A tryptophan in one of the target's helices is the landmark of this site, which also takes in phenylalanines, histidines and several charged side chains. The target is a DinB family protein from a Chloroflexota bacterium, possibly just one domain of it.

Target sequence: MTTEAEYAERRARLLGPMNGLSDSELKLAVREACARLATTLDSFCDRQATWKPDAEEWSAAQVGDHIALGTGVLGKIAGLLANGQAVTDEDWDPPPQFKGDAADLVDVKRRITGLPQFTDRLFDESNKANRLDLKANNSFLGDLNWREWFYFLRVHANAHVEQMEKLRSTPGFPS

Starting binder, a 77-residue minibinder: MTPREVFQLYIAVQLGKVEAELNKGDPELRREFEETLRESERLFREFRRERTPEVEGLLREIERVLRDFARILREAR

Predicted starting complex, target first:
């Protein structure tokens, strides 16, 4: 069972860099991570983006679909907290299907390309209200306020950039 | 189990893997990462038993991330 001290240490390691950032720097840091995600997905040609290492493993397009949906859900959570609203179980529900079929690639790229603007707007709206007293639980990091959830969007995006890049070195990856 | 719980497990496993990759040289953190992996595998097996079509794809990806997490920890020993 994870203790509060362990949660605090995880937050310090993964979210601690946010503590030295001004508002404009925090906003930019998250925007930059989302932009890197878009650049990374765009660097895959269609055949590469839809390639799956095996039938059970996600392609880069499927990873993109997941992160676009997840950023939307987690962004909503951050916005609710910033506005002093309690988060319900329904606010957590991601779309139930993760498909990543070739037919989805155009839509996934569009949604990923839109993420930097989404996070900019999210920050501006949330920072106007800026309630810090409400938190929502992250099962790895413990209870987070809206600013910590917002910075987490960067942590989450960077993890998926790494996931996409790992595909390039996976046996069978098309050139 | 609920879609929220599956999504939360996925987040936790991904973050645990990221942490393990970044801090694999620290023996005390490595022990924590091993415990996290074990707890996540247990929870994954519980969710797998109750799987529904809505979360099946996410559960398969959780399984892959768990294998990668385990590989990172083995290679760090």
């Amino acid at each position: 069972m994870t203790t509060e001290a362990e949660y605090a240490e995880r937050r310090a390691r993964l979210l601690g860099p946010m503590n030295g950032l001004s508002d404009s720097e925090l906003k930019l840091a998250v925007r930059e991570a989302c932009a890197r995600l878009a650049t990374t997905l765009d660097s895959f040609c269609d055949r590469q983006a839809t390639w799956k290492p095996d039938a059970e493993e996600w392609s880069a397009a499927q990873v993109g679909d997941h992160i676009a949906l997840g950023t939307g859900v987690l962004g909503k959570i951050a916005g609710l907290l910033a506005n002093g609203q309690a988060v319900t179980d329904e606010d957590w529900d991601p779309p139930p299907q993760f498909k990543g079929d070739a037919a989805d690639l155009v839509d996934v790229k569009r949604r990923i390309t839109g993420l930097p603007q989404f996070t900019d707007r999210l920050f501006d709206e949330s920072n106007k209200a800026n309630r810090l007293d409400l938190k929502a639980n992250n099962s790895f990091l413990g209870d987070l306020n809206w600013r910590e959830w917002f910075y987490f969007l960067r942590v989450h995006a960077n993890a998926h950039v790494e996931q996409m890049e790992k595909l390039r070195s996976t046996p069978g990856f098309p050139s | 189990m609920t879609p929220r719980e599956v999504f939360q497990l996925y987040i936790a496993v991904q973050l645990g893997k990221v942490e393990a990759e970044l801090n694999k040289g620290d023996p005390e953190l490595r022990r924590e990462f091993e415990e996290t992996l074990r707890e996540s595998e247990r929870l994954f097996r519980e969710f797998r038993r109750e799987r529904t079509p809505e979360v099946e794809g996410l559960l398969r990806e959780i399984e892959r991330v768990l294998r990668d997490f385990a590989r990172i920890l083995r290679e760090a020993r």

That tryptophan is Trp92, and the binder's first helix lies against it, with the second and third helices touching the target elsewhere. Every structure and binding verdict here is computed, not measured. Each step mutates the incumbent, meaning the best design so far.

## Step 1: Gln14 to Leu

Applied to the starting design, Gln14 to Leu is predicted to favor binding strongly. The glutamine, in the binder's first helix, only grazes the target's His160 and Gln163. Leucine packs against the target's His156, and binder Tyr10 gains packing and a hydrogen bond with that same histidine. A nonpolar side chain probably suits the face of the ring better than an underused amide. This becomes the incumbent.

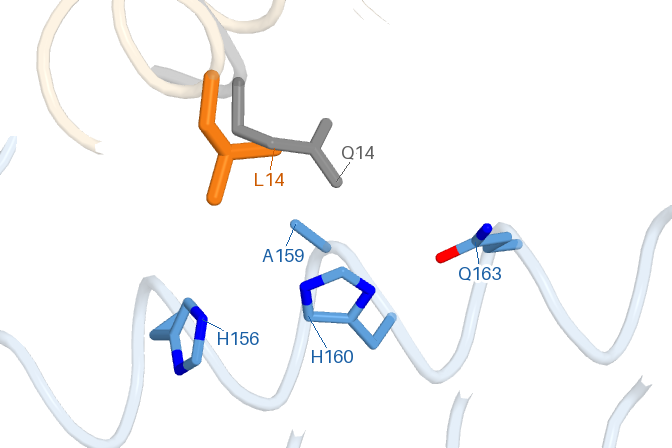
Gln14 to Leu near His156, His160 and Gln163, with the old side chain gray, the new one orange and target residues blue. These views use one predicted model apiece and draw its polar contacts as dashes; a bond that most other predictions lack is treated as absent in the text.

## Step 2: Ile11 to Lys, Leu15 to Phe

Ile11 to Lys with Leu15 to Phe: a much worse predicted binder, with no reliable placement on the target. In the incumbent, these first-helix residues cover a greasy patch, Ile11 on the target's Trp149 and Phe152, and Leu15 on its Leu14, Phe140, Leu141 and Phe152. Burying a charge or crowding in a ring could each be responsible. Neither is kept.

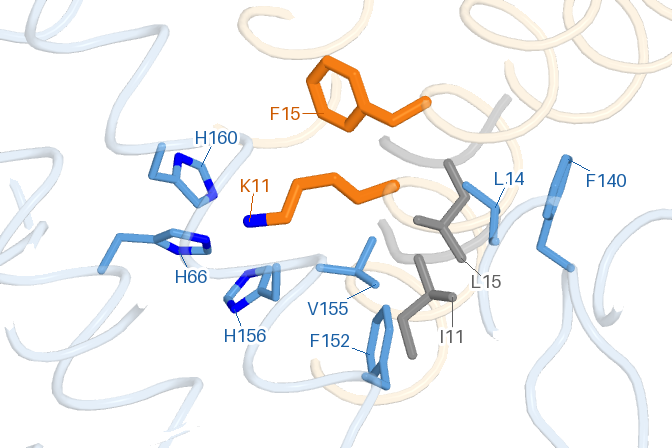
Ile11 to Lys and Leu15 to Phe, overlaid on the earlier pose near the target's Leu14, Phe140 and Phe152.

## Step 3: Glu19 to Leu

Predicted binding, given Glu19 to Leu, drops sharply. This first-helix glutamate packs against the target's Arg13, Leu14 and Phe140 and forms a salt bridge with Arg13. Leucine still finds packing, on the target's Arg10, Arg13 and Phe140, but offers the arginines no counter-charge, which is the likely cost. Glu19 stays.

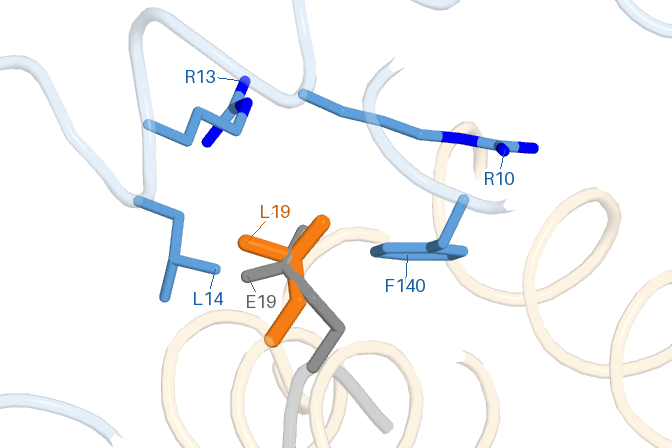
Glu19 to Leu beside the target's Arg10, Arg13, Leu14 and Phe140.

## Step 4: Tyr10 to Leu, Ile11 to Ser

With Tyr10 to Leu and Ile11 to Ser, the binder is expected to hold the target far more loosely, and no convincing pose emerges. Binder Tyr10 hydrogen-bonds to the target's His66, His156 and His160, which leucine's side chain cannot do. Serine presumably gives up Ile11's nonpolar packing too. Blame cannot be divided, and both are dropped.

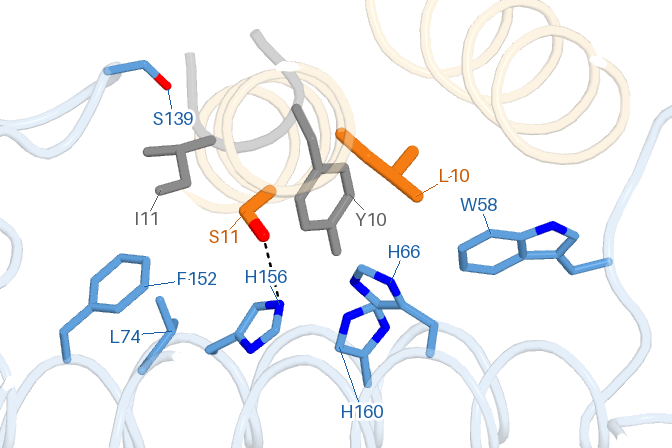
Tyr10 to Leu and Ile11 to Ser near the target's His66, Phe152, His156 and His160.

## Step 5: Asn23 to Val

Applied to the incumbent, Asn23 to Val heavily disfavors predicted binding and leaves the pose uncertain. The asparagine sits in a binder loop and only brushes the target's Arg13, so contacts explain little. Perhaps the loop needs a backbone shape that beta-branched valine resists. Asn23 remains.

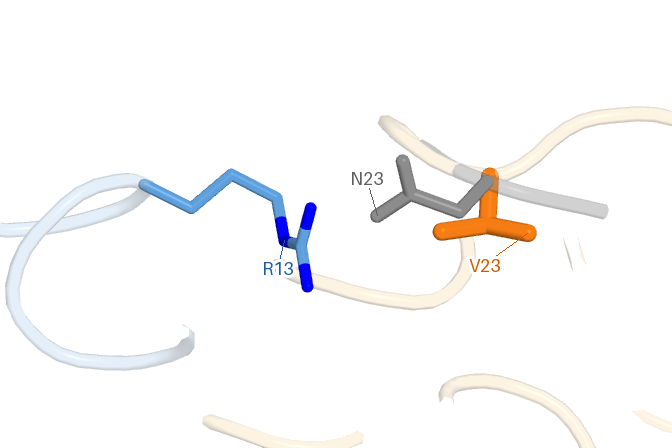
Asn23 to Val next to the target's Arg13.

## Step 6: Leu15 to Ile

Leu15 to Ile: a far worse binder in the prediction. Isoleucine touches the same target residues as leucine, but binder Gln8 loses hydrogen bonds to the target's Ser139, and binder Pro3 leaves the target's Asp93. Branching close to the backbone may keep the helix from seating in a tight spot. The incumbent stands.

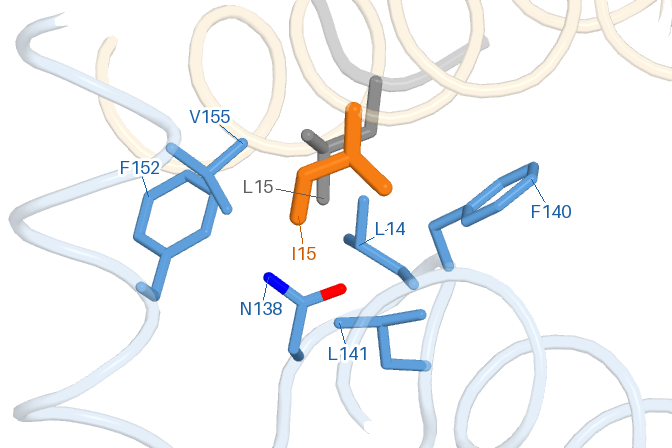
Leu15 to Ile among the target's Leu14, Phe140, Leu141 and Phe152.

## Step 7: Arg4 to Phe, Glu35 to Met

Given Arg4 to Phe and Glu35 to Met, computed binding falls steeply, with no dependable pose. Binder Arg4 both pairs with the target's Asp89 and lies against Trp92, whereas phenylalanine could only supply packing. Glu35, in the binder's second helix, hardly reaches the target's Met1. Arg4 is the likelier loss, though it is not tested alone. Both are discarded.

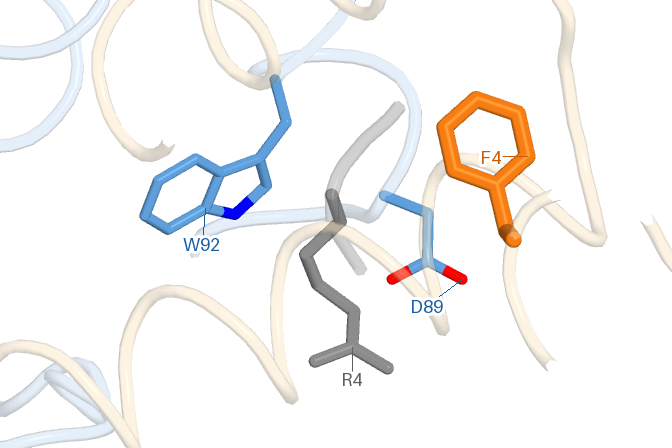
Arg4 to Phe, overlaid on the earlier pose by the target's Asp89 and Trp92.

## Step 8: Leu15 to Trp

With Leu15 to Trp, the binder is predicted to grip much more loosely and cannot be placed with confidence. The nonpolar pocket around the target's Phe140 and Phe152 accepts leucine but probably lacks room for an indole, which fits the earlier results at this position. Leu15 is retained.

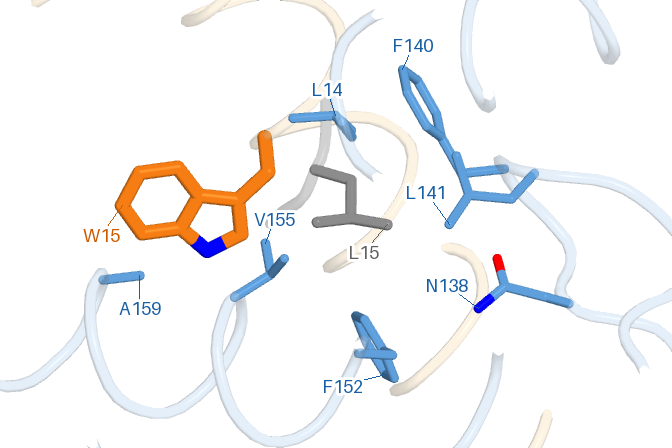
Leu15 to Trp, overlaid on the earlier pose near the target's Leu14, Phe140, Leu141 and Phe152.

## Step 9: Leu58 to Asn

Leu58 to Asn strongly disfavors modelled binding. This third-helix leucine only skims the target's His66 and Phe98, and asparagine makes no lasting contact. Yet the pose shifts, costing the hydrogen bonds from binder Gln8 to target Ser139 and binder Tyr10 to target His156. Leucine may be supporting the binder's own fold, and it stays.

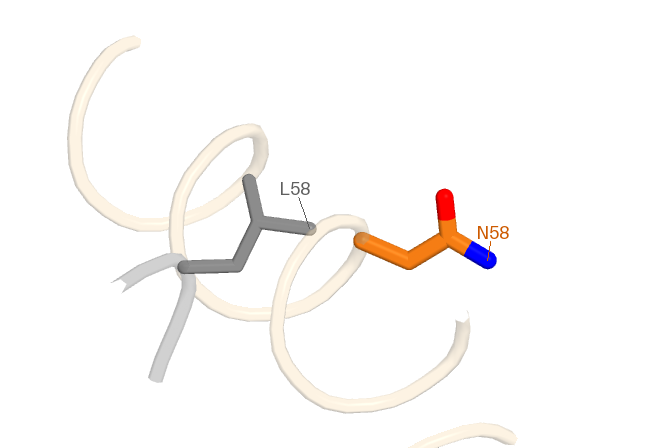
Leu58 to Asn, with the old binder overlaid on the new pose and no target residue close enough to draw.

## Step 10: Arg60 to Tyr

Arg60 to Tyr: a much poorer predicted binder, without a trustworthy pose. The arginine, in the binder's third helix, forms a salt bridge with the target's Asp101 while sitting near its like-charged Lys52. A stiff aromatic ring may fit this largely polar area badly, but the contacts do not settle the cause. The mutation is set aside.

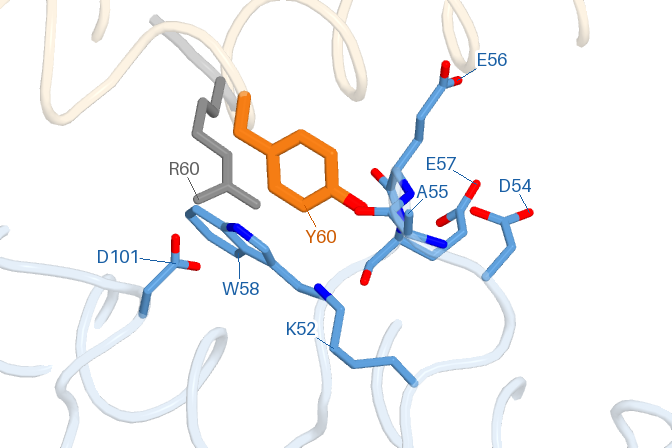
Arg60 to Tyr, overlaid on the earlier pose near the target's Lys52, Trp58 and Asp101.

## Step 11: Glu32 to Tyr

Expected binding, given Glu32 to Tyr, stays about level. This second-helix glutamate pairs with the target's Arg10 but also lies near its Glu6. Tyrosine hydrogen-bonds to Arg10 instead, so weaker attraction and relief from repulsion may roughly cancel. The incumbent keeps Glu32.

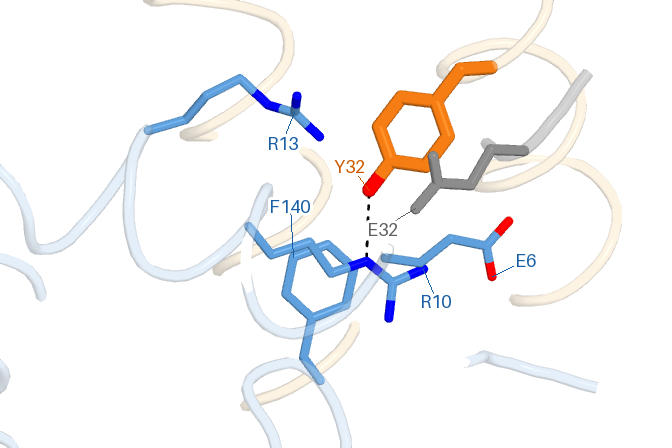
Glu32 to Tyr near the target's Glu6, Arg10 and Arg13.

## Step 12: Leu14 to Gln, Phe44 to Tyr

With Leu14 to Gln and Phe44 to Tyr, the binder is modelled as attaching far more loosely. Packing on the target's His156 disappears, as do binder Tyr10's hydrogen bonds to His156 and His160. Binder position 44 has no consistent target contact either way. Since step 1 isolates the opposite change at position 14, the reversion is the probable cause. Neither carries forward.

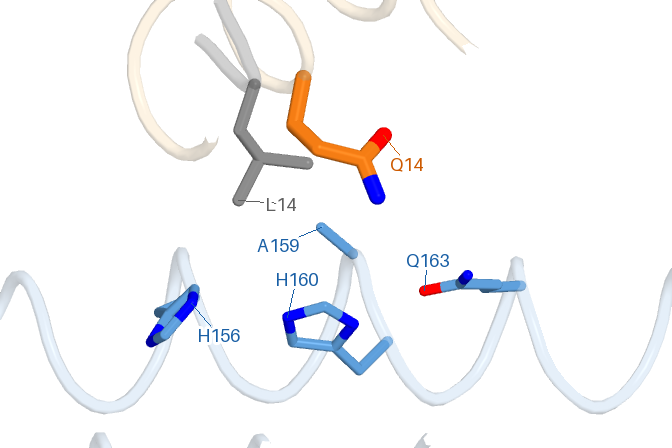
Leu14 to Gln beside the target's His156, His160 and Gln163.

## Step 13: Leu15 to Gly

Applied to the incumbent, Leu15 to Gly favors predicted binding. Glycine surrenders leucine's packing and only just touches the target's Phe140, while binder Leu14 gains contact with the target's Ala159. My inference is that this spot is cramped and the helix settles better without a side chain, consistent with Ile, Trp and the Phe-containing pair faring poorly. This is the new incumbent.

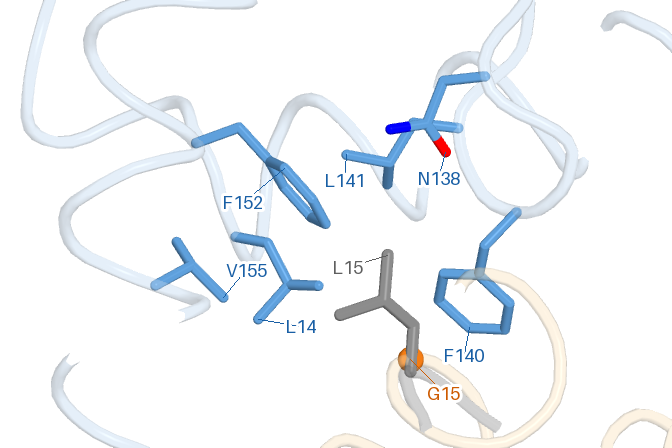
Leu15 to Gly facing the target's Leu14, Phe140, Leu141 and Phe152.

## Step 14: Glu63 to Arg

Glu63 to Arg: a considerably worse binder by prediction. Neither side chain keeps a contact with the target from this spot in the binder's third helix, so the interface offers no clear explanation. The charge reversal might disturb the binder itself. Glu63 stays.

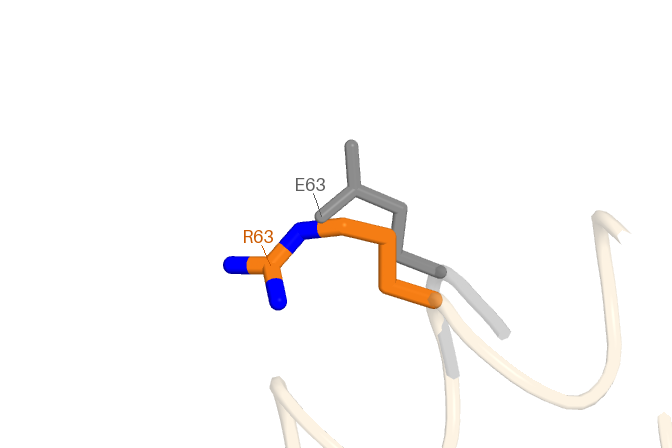
Glu63 to Arg, with no target residue near enough to be drawn.

## Step 15: Pro3 to Met, Arg60 to Gln

Given Pro3 to Met and Arg60 to Gln, predicted binding rises. Binder position 3 moves from the target's Pro94 to Trp92, whose broad ring suits a flexible, nonpolar methionine. Position 60 trades its salt bridge with the target's Asp101 for a hydrogen bond to its Trp58, so losing that bridge seems insufficient to explain step 10. Either mutation could supply the gain, and both join the incumbent.

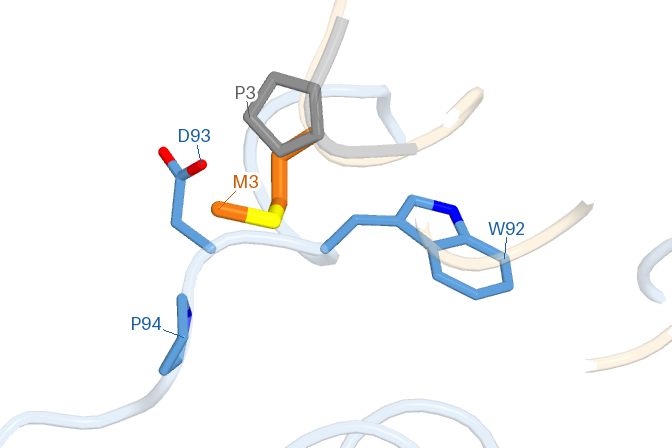
Pro3 to Met beside the target's Trp92, Asp93 and Pro94.

## Step 16: Asn23 to Tyr

With Asn23 to Tyr, the binder is predicted to hold the target about as tightly as the incumbent. Tyrosine packs on the target's Arg13, which asparagine only brushed, but binder Glu19 loses its own packing there. One contact apparently replaces another, and the mutation is not adopted.

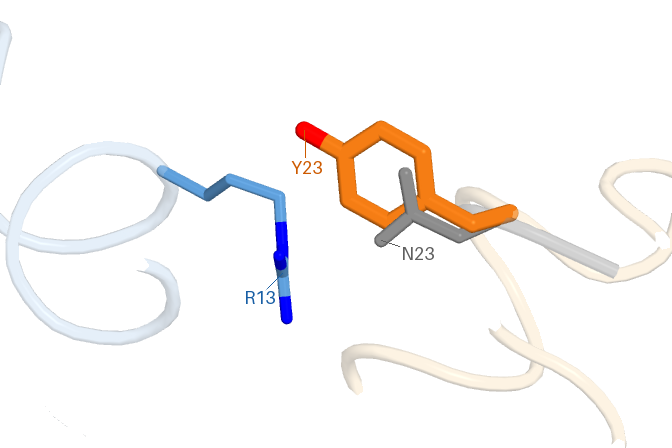
Asn23 to Tyr next to the target's Arg13.

## What this target wants

The best design comes from step 15 and carries Met3, Leu14, Gly15 and Gln60. Its modelled interface is confident, and its predicted binding is far better than the start's.

Final sequence: MTMREVFQLYIAVLGGKVEAELNKGDPELRREFEETLRESERLFREFRRERTPEVEGLLQEIERVLRDFARILREAR

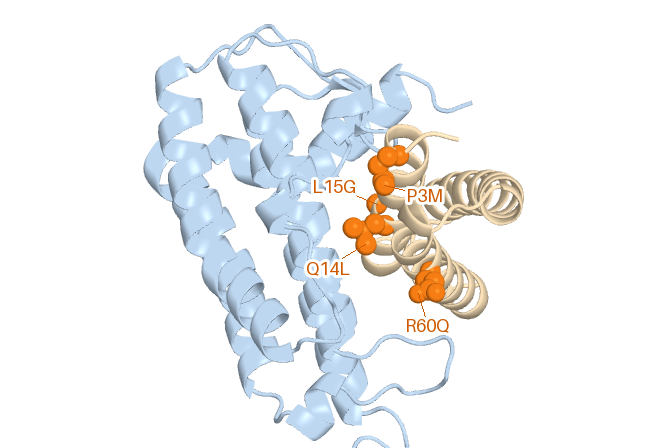
The final complex, with the target pale blue, the binder pale orange and side chains that differ from the start as orange spheres.

The binder's first helix carries most of the interface. The predictions favor a nonpolar Leu14 against the target's His156, Tyr10 hydrogen-bonding to the target's histidines, and no side chain at position 15. Binder Met3, Arg4, Phe7, Gln8 and Ile11 gather around the target's Trp92, with Ile11 also reaching Trp149 and Phe152 and Gln8 bonding to Ser139. Of these, Phe7 and Gln8 are never varied, and positions 3, 4, 10 and 11 change only in pairs.

Around that core, the predictions favor keeping binder Glu19 opposite the target's Arg13, and probably Arg4 opposite its Asp89. Binder position 32 accepts Glu or Tyr, and position 60 does well with polar Gln, at least alongside Met3. They disfavor bulky or beta-branched residues at binder position 15, Val at 23 and Tyr at 60. They also argue against treating Leu58 or Glu63 as free to change simply because they make little or no contact with the target.